A phenylalanine, next in sequence to a tyrosine, marks the site on this archaeal PIN domain-containing protein. Two glutamates lie in the same largely helical patch. All structures and binding effects here come from calculation, not experiment.

Target: MNTYVIDAYAWVEYFNGSPLGELVQEIVEDSTNIIYTNIVTVAELASSYSRNRLSFEGECKILKTLSRFHYIDENFAFEAGILHAKLRKDRKHIGLADTFVLLTARKHKAKVVTGDEDFRGLKEVIMIK

Starting binder: MRYRVKGIKADREQLEKVLKTAKKPRVLRAWADAFGIELLDPNLTKEEIYEILEEYGKEQFEK

Computed backbone of the complex, before any changes:
């Protein structure tokens, strides 16, 4: 049993059926794995789909089927803000959304699956590219 | 009637990927719904859902 957090980059590759999405498919469609999606990733995907004039309703159903949503309460947000400040010392482009994903992974002893270069080098991260 | 098309939301490439890979019934039902296909029989087997997706693909993407 392995636990993963899938970020927006990785979900997009999965939904697009791209070569990079093949590893994501193997991870999220294996019922022995536990998959988390931070609620901020839902917002990121909805924004991306809307900017491209695409409906997100169908893909959101796939997210709900394949993963568990991790919500952001006040304590999580506070902790994420502190972590973000620390990470920015070495990662000038890392965002709060990236940090929410990383903190989710730490809370669940999980690995982040992503292609976002802001994550490269972190021990909890599987890069798909 | 096993299914009804509610809208045409499928990408040919994504449908082909779904058809080519082994998936559990849970995942197949989610993808059918994402493609705009309403599965009307709750007892469909994995094989029957694949047949439905194949029929859908032929109708939408073949001349």
């Amino acid at each position: 049993m392995n636990t993963y957090v899938i970020d927006a980059y990785a979900w997009v590759e999965y939904f697009n059926g791209s070569p990079l999405g093949e590893l994501v498919q193997e991870i999220v469609e294996d019922s022995t794995n536990i998959i988390y999606t931070n609620i901020v990733t839902v917002a990121e995907l909805a924004s991306s789909y809307s900017r491209n004039r695409l409906s997100f309703e169908g893909e959101c159903k796939i997210l709900k089927t394949l993963s568990r949503f991790h919500y952001i309460d006040e304590n999580f947000a506070f902790e994420a803000g502190i972590l973000h400040a620390k990470l920015r010392k070495d990662r000038k482009h890392i965002g709060l959304a990236d940090t929410f994903v990383l903190l989710t992974a730490r809370k669940h002893k999980a690995k982040v699956v992503t292609g976002d270069e802001d994550f490269r080098g972190l021990k909890e991260v599987i890069m798909i590219k | 009637m096993r299914y009804r098309v509610k809208g045409i939301k499928a990408d040919r490439e994504q449908l082909e990927k779904v058809l080519k890979t082994a998936k559990k019934p849970r995942v197949l039902r989610a993808w059918a719904d994402a493609f705009g296909i309403e599965l009307l029989d709750p007892n469909l087997t994995k094989e029957e859902i694949y047949e439905i997706l194949e029929e859908y693909g032929k109708e939408q993407f073949e001349k």

In this 63-residue minibinder, the second helix sets Trp31 against target Phe15 and Ile62. Each variant is built on the parent, the best design so far, and changes always refer to the binder.

## Variant 1

Problem: Is Lys24Gln/Asp33Tyr going to bind the target worse?

Solution: Yes, worse, by prediction. Loop residue Lys24 has no steady partner, but Asp33 forms a salt bridge with target Lys61, which tyrosine cannot replace. That loss may matter, though the new pose is uncertain. The parent stays.

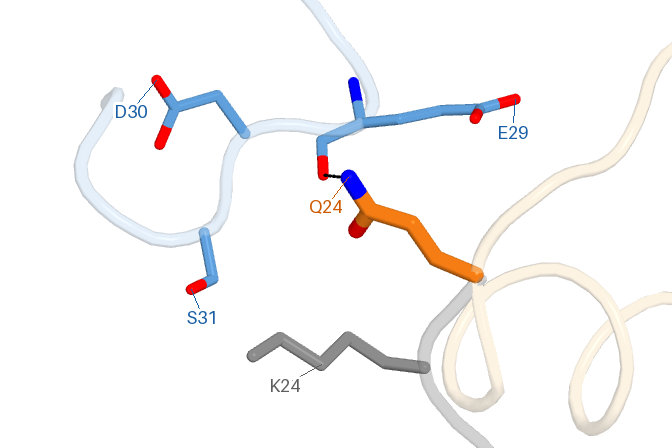
Lys24Gln near target Glu29, Asp30 and Ser31, with the old side chain gray, the new orange and the target blue. These views use one predicted model apiece and draw its polar contacts as dashes; only those that persist from model to model count as bonds in the text.

## Variant 2

Problem: Does Lys17Tyr/Trp31Phe retain, exceed or fall short of the parent's binding?

Solution: It is predicted to fall short, and is dropped. Lys17, in the first helix, has no stable contact. Phenylalanine may cover target Phe15 and Ile62 less fully than Trp31, but no reliable pose confirms this.

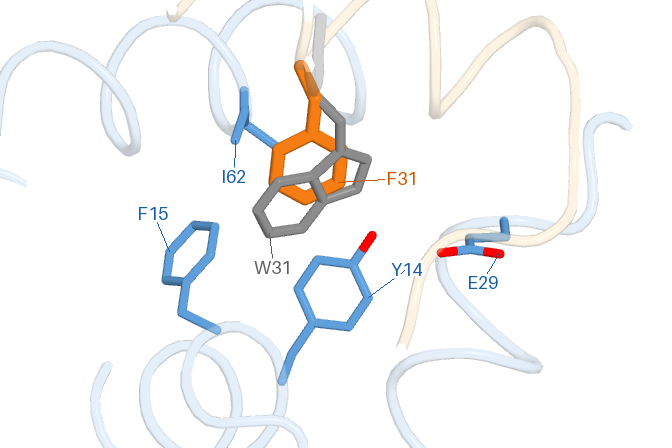
Trp31Phe with target Tyr14, Phe15, Glu29 and Ile62.

## Variant 3

Problem: What happens to binding with Lys23Arg/Ala30Leu/Asp33Pro?

Solution: Predicted binding deteriorates, so the parent stands. Loop residue Lys23 pairs with target Glu29, and Ala30 rests on target Thr65. Arginine keeps the charge, whereas proline removes Asp33's and may disrupt the helix. The resulting placement is unclear.

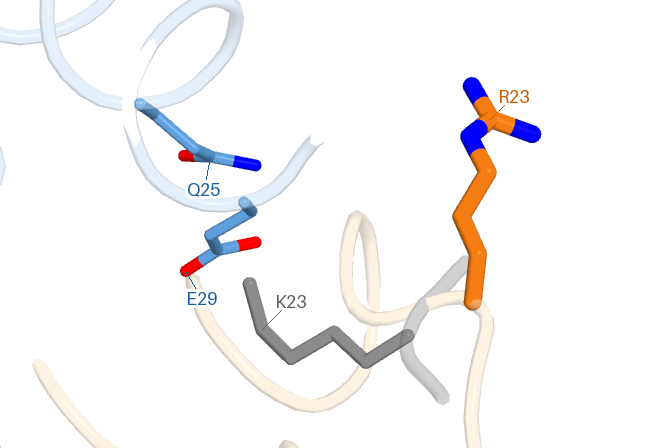
Lys23Arg laid onto the parent's pose, with target Gln25 and Glu29.

## Variant 4

Problem: Where does Lys24Arg/Ala30Asp/Asp33Asn land relative to the parent?

Solution: Below it in predicted binding, so it is discarded. The docking is doubtful. Plausible costs are a charge where Ala30 meets target Thr65, and a neutral amide facing target Lys61.

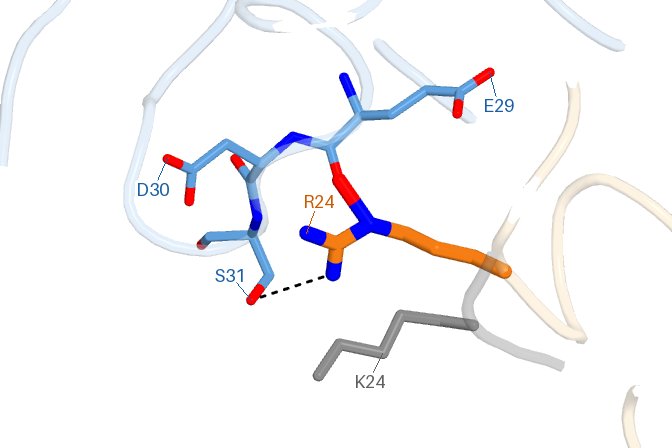
Lys24Arg near target Glu29, Asp30 and Ser31.

## Variant 5

Problem: Will Gln14Met/Val27Met/Ala30Lys bind worse?

Solution: Yes, the model expects so, and the parent remains. Gln14 grazes target Phe15, while Val27 and Ala30 lie against target Glu29 and Thr65. Longer side chains might fit poorly, but the binder finds no dependable position.

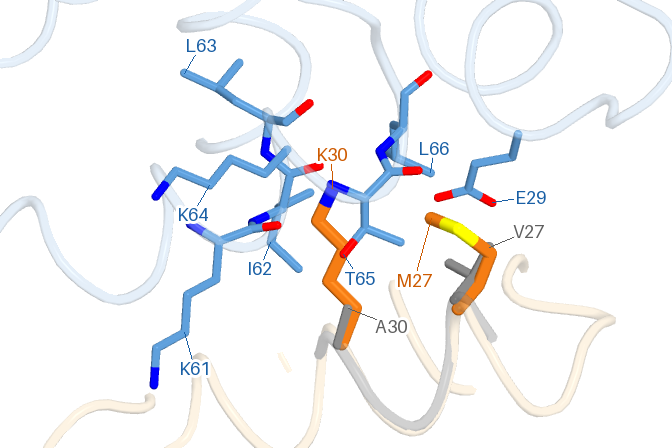
Val27Met/Ala30Lys laid onto the parent's pose, with target Glu29 and Lys61 through Leu66.

## Variant 6

Problem: Does Lys23Met/Trp31Tyr/Asp33Gly retain, exceed or fall short of the parent's binding?

Solution: It falls short in the calculation and is set aside. The charges pairing with target Glu29 and Lys61 vanish, and the central ring shrinks. With the pose unresolved, blame cannot be divided.

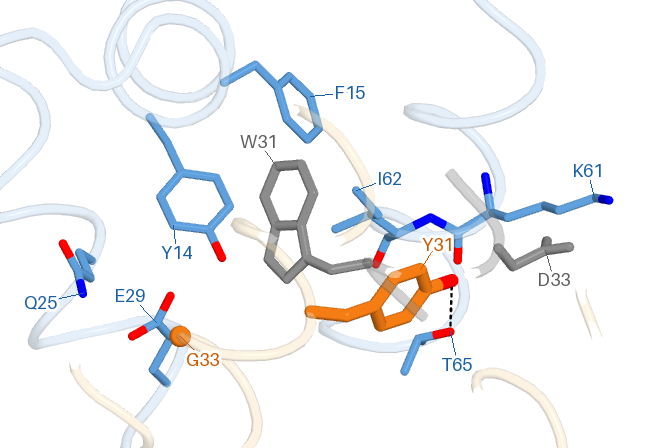
Trp31Tyr/Asp33Gly with target Tyr14, Phe15, Lys61 and Ile62.

## Variant 7

Problem: What does Lys23His do to binding?

Solution: Predicted binding improves, making this the parent. A hydrogen bond replaces the salt bridge to target Glu29. A positive charge therefore seems unnecessary here, and the shorter, stiffer histidine may meet the glutamate more neatly.

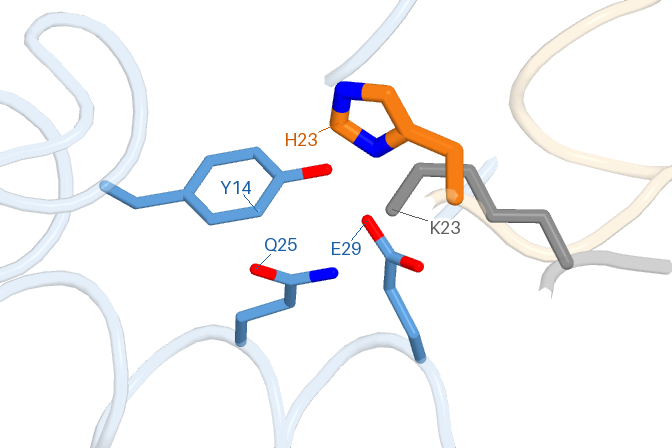
Lys23His with target Tyr14, Gln25 and Glu29.

## Variant 8

Problem: Where does Glu13Ser/Gln14Ser/Ala30Leu land?

Solution: Far above the parent in predicted binding, and it takes over. Ser13 brushes target Leu54, where Glu13 had no steady contact. Ser14 keeps Gln14's hydrogen bond to target Glu59, and Leu30 offers target Thr65 more nonpolar surface than alanine.

Binder Asp11 now meets target Ser55, and Lys20 reaches target Asn16 and Gly17, although Asp33's salt bridge and Ala34's packing lapse. The small serines may let the first helix settle closer, but no change is tested alone.

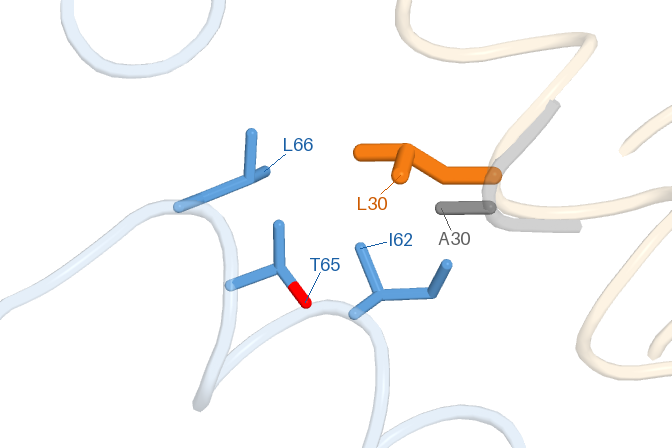
Ala30Leu with target Ile62, Thr65 and Leu66.

## Variant 9

Problem: Is Lys20Asn/Arg26Asn/Val27Leu going to bind worse?

Solution: Yes, far worse by prediction, and it is dropped. Lys20 and Arg26 hydrogen-bond to the backbone of target Asn16 and Glu29, respectively. Asparagines may be too short, and leucine may fit Glu29 less well than valine. No trustworthy pose emerges.

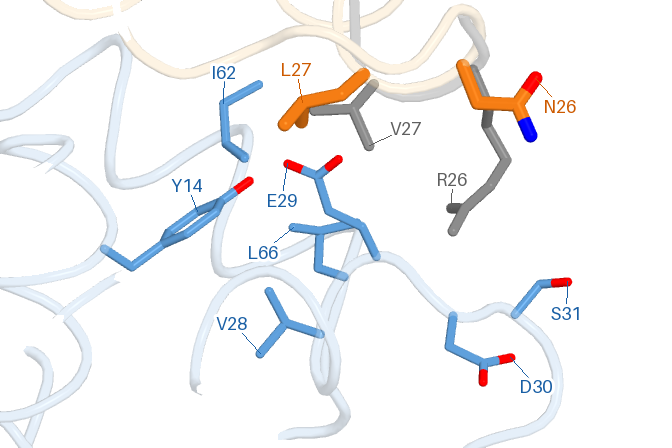
Val27Leu/Arg26Asn laid onto the parent's pose, with target Tyr14, Glu29, Asp30 and Ser31.

## Variant 10

Problem: Does Arg26His/Val27Glu/Ala34His retain, exceed or fall short of the parent's binding?

Solution: It is predicted to fall far short, so the parent stays. The pose is uncertain, but Glu27 could repel target Glu29, His26 lacks arginine's reach, and His34 adds bulk where alanine skims target Gly58 and Lys61.

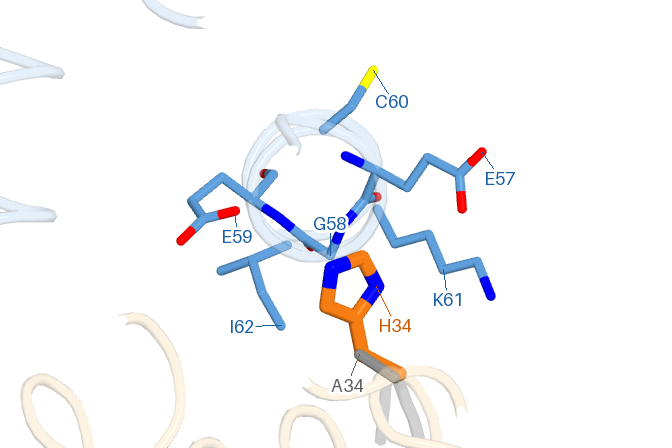
Ala34His laid onto the parent's pose, with target Glu57 through Ile62.

## Variant 11

Problem: What happens to binding with Lys17Met?

Solution: Predicted binding deteriorates sharply, and the parent stands. Lys17 hydrogen-bonds to target Asn16; methionine instead lies against target Tyr14 and Gly17. The binder shifts, losing Lys20's bond to Asn16 and bringing Asp11 near target Glu59. Despite a new backbone hydrogen bond there, the like charges may be costly.

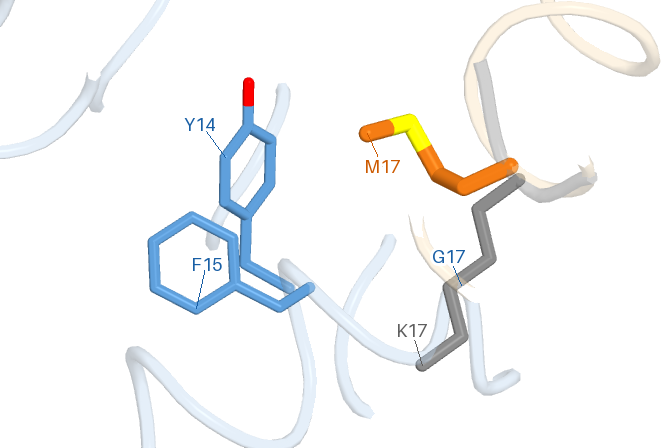
Lys17Met with target Tyr14, Phe15 and Gly17, the old binder laid onto the new pose.

## Variant 12

Problem: Where does Ala34Leu land?

Solution: Far below the parent in predicted binding, so alanine stays. This lone change leaves the docking unresolved. Ala34 faces target Gly58, which has no side chain, so the helices probably approach too closely to admit leucine.

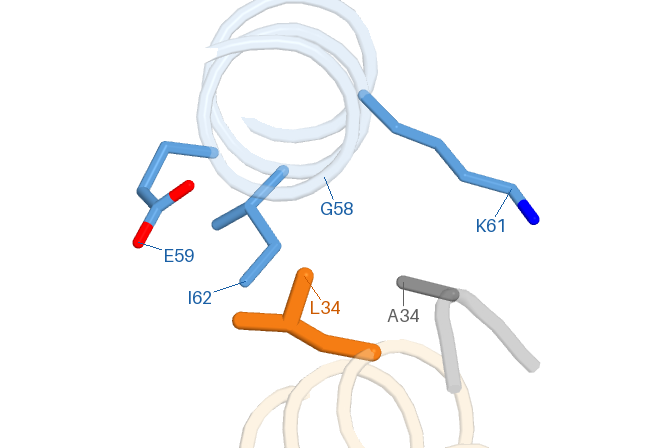
Ala34Leu with target Gly58, Glu59, Lys61 and Ile62.

## Variant 13

Problem: Will Ile8Phe/Asp11Asn/Lys17Met bind worse?

Solution: No, better by prediction, and it becomes the parent. In the loop, Phe8 reaches target Glu57, where isoleucine had no steady contact. Asn11 goes beyond aspartate's packing on target Ser55, hydrogen-bonding to its backbone and to target Glu59 while leaning on target Leu54. Met17 trades lysine's hydrogen bond for packing along target Tyr14 through Gly17, and Trp31 gains a hydrogen bond to Tyr14.

Met17 alone scores poorly, so context matters. Neutral Asn11 plausibly removes the repulsion with Glu59, though Phe8 may also contribute.

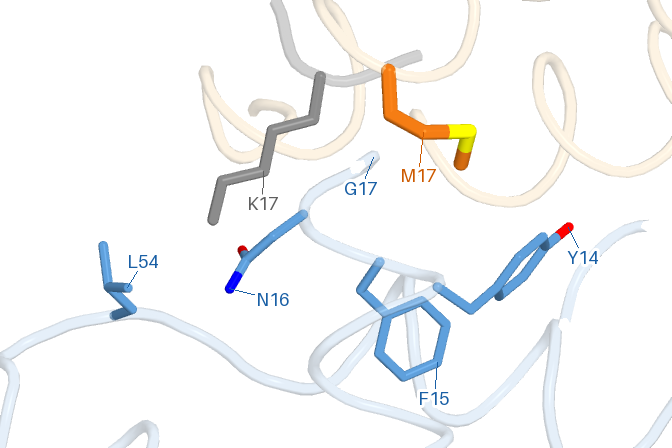
Lys17Met with target Tyr14 through Gly17 and Leu54.

## Variant 14

Problem: Does Leu30Tyr retain, exceed or fall short of the parent's binding?

Solution: It roughly retains it, by prediction, and leucine stays. Tyrosine keeps the contact with target Thr65 and adds target Leu66. There seems to be room here, but little reward for filling it.

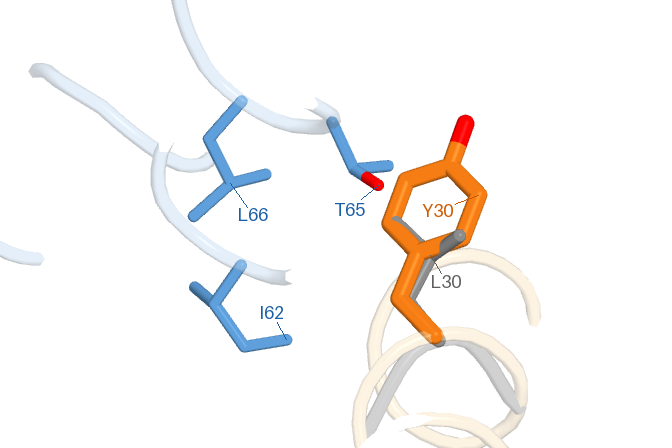
Leu30Tyr with target Ile62, Thr65 and Leu66.

## Variant 15

Problem: What happens to binding with Ser13Thr/Lys20Glu/Ala34Leu?

Solution: Predicted binding deteriorates greatly, and the parent remains. Ser13 only grazes the target, but glutamate cannot donate Lys20's hydrogen bond to the backbone of target Gly17. Leu34 probably crowds target Gly58 and Ile62 as well, though the pose is unreliable.

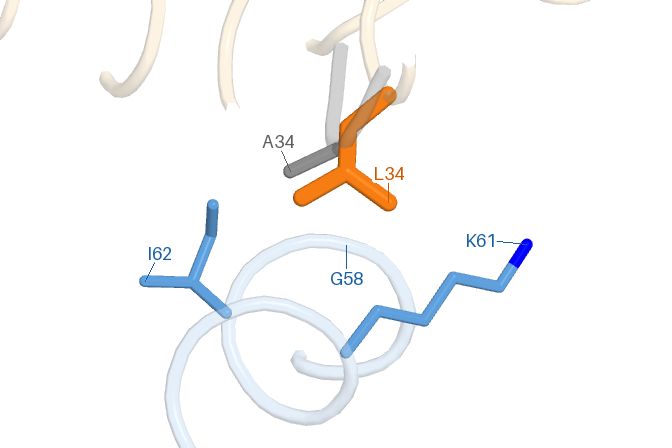
Ala34Leu with target Gly58, Lys61 and Ile62.

## Variant 16

Problem: Where does Asn11Ser land?

Solution: Below the parent in predicted binding, so asparagine stays. Serine still hydrogen-bonds to target Glu59 but loses target Leu54 and Ser55, apparently lacking the reach. New contacts from binder Lys9 and Ala10 to target Gly58 do not compensate.

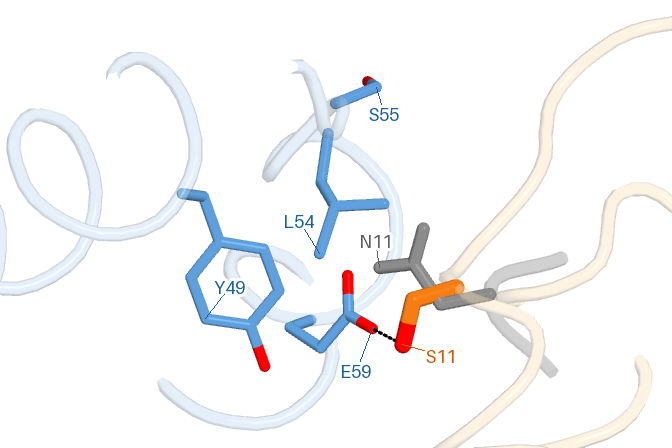
Asn11Ser with target Tyr49, Leu54, Ser55 and Glu59.

## Variant 17

Problem: Is Asn11Ala/Met17Asn/Leu30Arg going to bind worse?

Solution: Yes, worse in the model, and it is discarded. Ala11 loses asparagine's hydrogen bonds. Asn17 bonds to the backbone of target Phe15 but gives up packing on target Tyr14 and Gly17, while Arg30 still meets target Thr65. Trp31 loses its bond to Tyr14, and binder Lys9 nears like-charged target Lys61. Any of these may contribute.

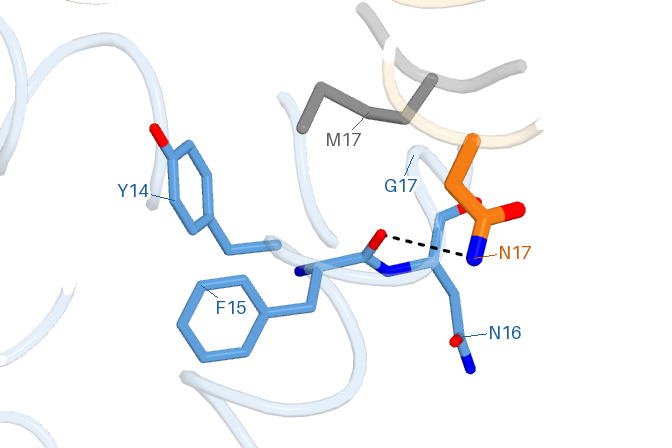
Met17Asn with target Tyr14 through Gly17.

## Variant 18

Problem: Does Ala22Ser/Arg26Lys retain, exceed or fall short of the parent's binding?

Solution: It is predicted to exceed it, and both changes are kept. Loop residue Ser22 preserves alanine's backbone hydrogen bond to target Gln25. Lys26 loses arginine's glancing contacts with target Glu29 and Ser31, and Phe8 leaves target Glu57. These contacts do not explain the gain.

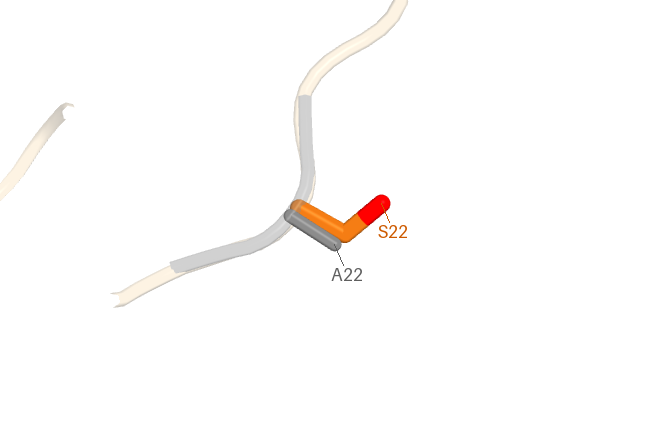
Ala22Ser, with no target residue close enough to draw.

## What the target wants

Variant 18 is the best design overall, with a confidently modelled interface and far better predicted binding than the start. It carries Ile8Phe/Asp11Asn/Glu13Ser/Gln14Ser/Lys17Met/Ala22Ser/Lys23His/Arg26Lys/Ala30Leu.

Final binder: MRYRVKGFKANRSSLEMVLKTSHKPKVLRLWADAFGIELLDPNLTKEEIYEILEEYGKEQFEK

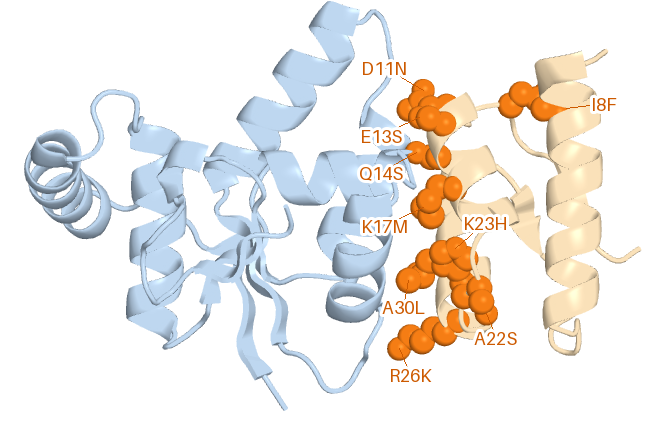
The final complex, with the target pale blue, the binder pale orange and changed side chains as orange spheres.

The predictions favor a large aromatic, Trp31, against target Tyr14, Phe15 and Ile62, with tiny Ala34 facing target Gly58. On the same helix, Val27 rests on target Glu29, leucine or tyrosine at 30 covers target Thr65, and Asp33 pairs with target Lys61, although that bridge comes and goes.

Around this core they favor neutral hydrogen-bonding groups: Asn11 and Ser14 for target Glu59, Ser13 for target Asn16, and His23 for target Gln25 and Glu29. Lys20 supplies a long donor for the target backbone at Gly17. Nonpolar Met17 is favored only in company with Asn11 and Phe8.

They argue against bulk at 34 and a shorter side chain at 11. Less certainly, since the evidence is indirect, they discourage smaller rings at 31, replacing Lys20, and acidic groups beside target Glu29 or Glu59.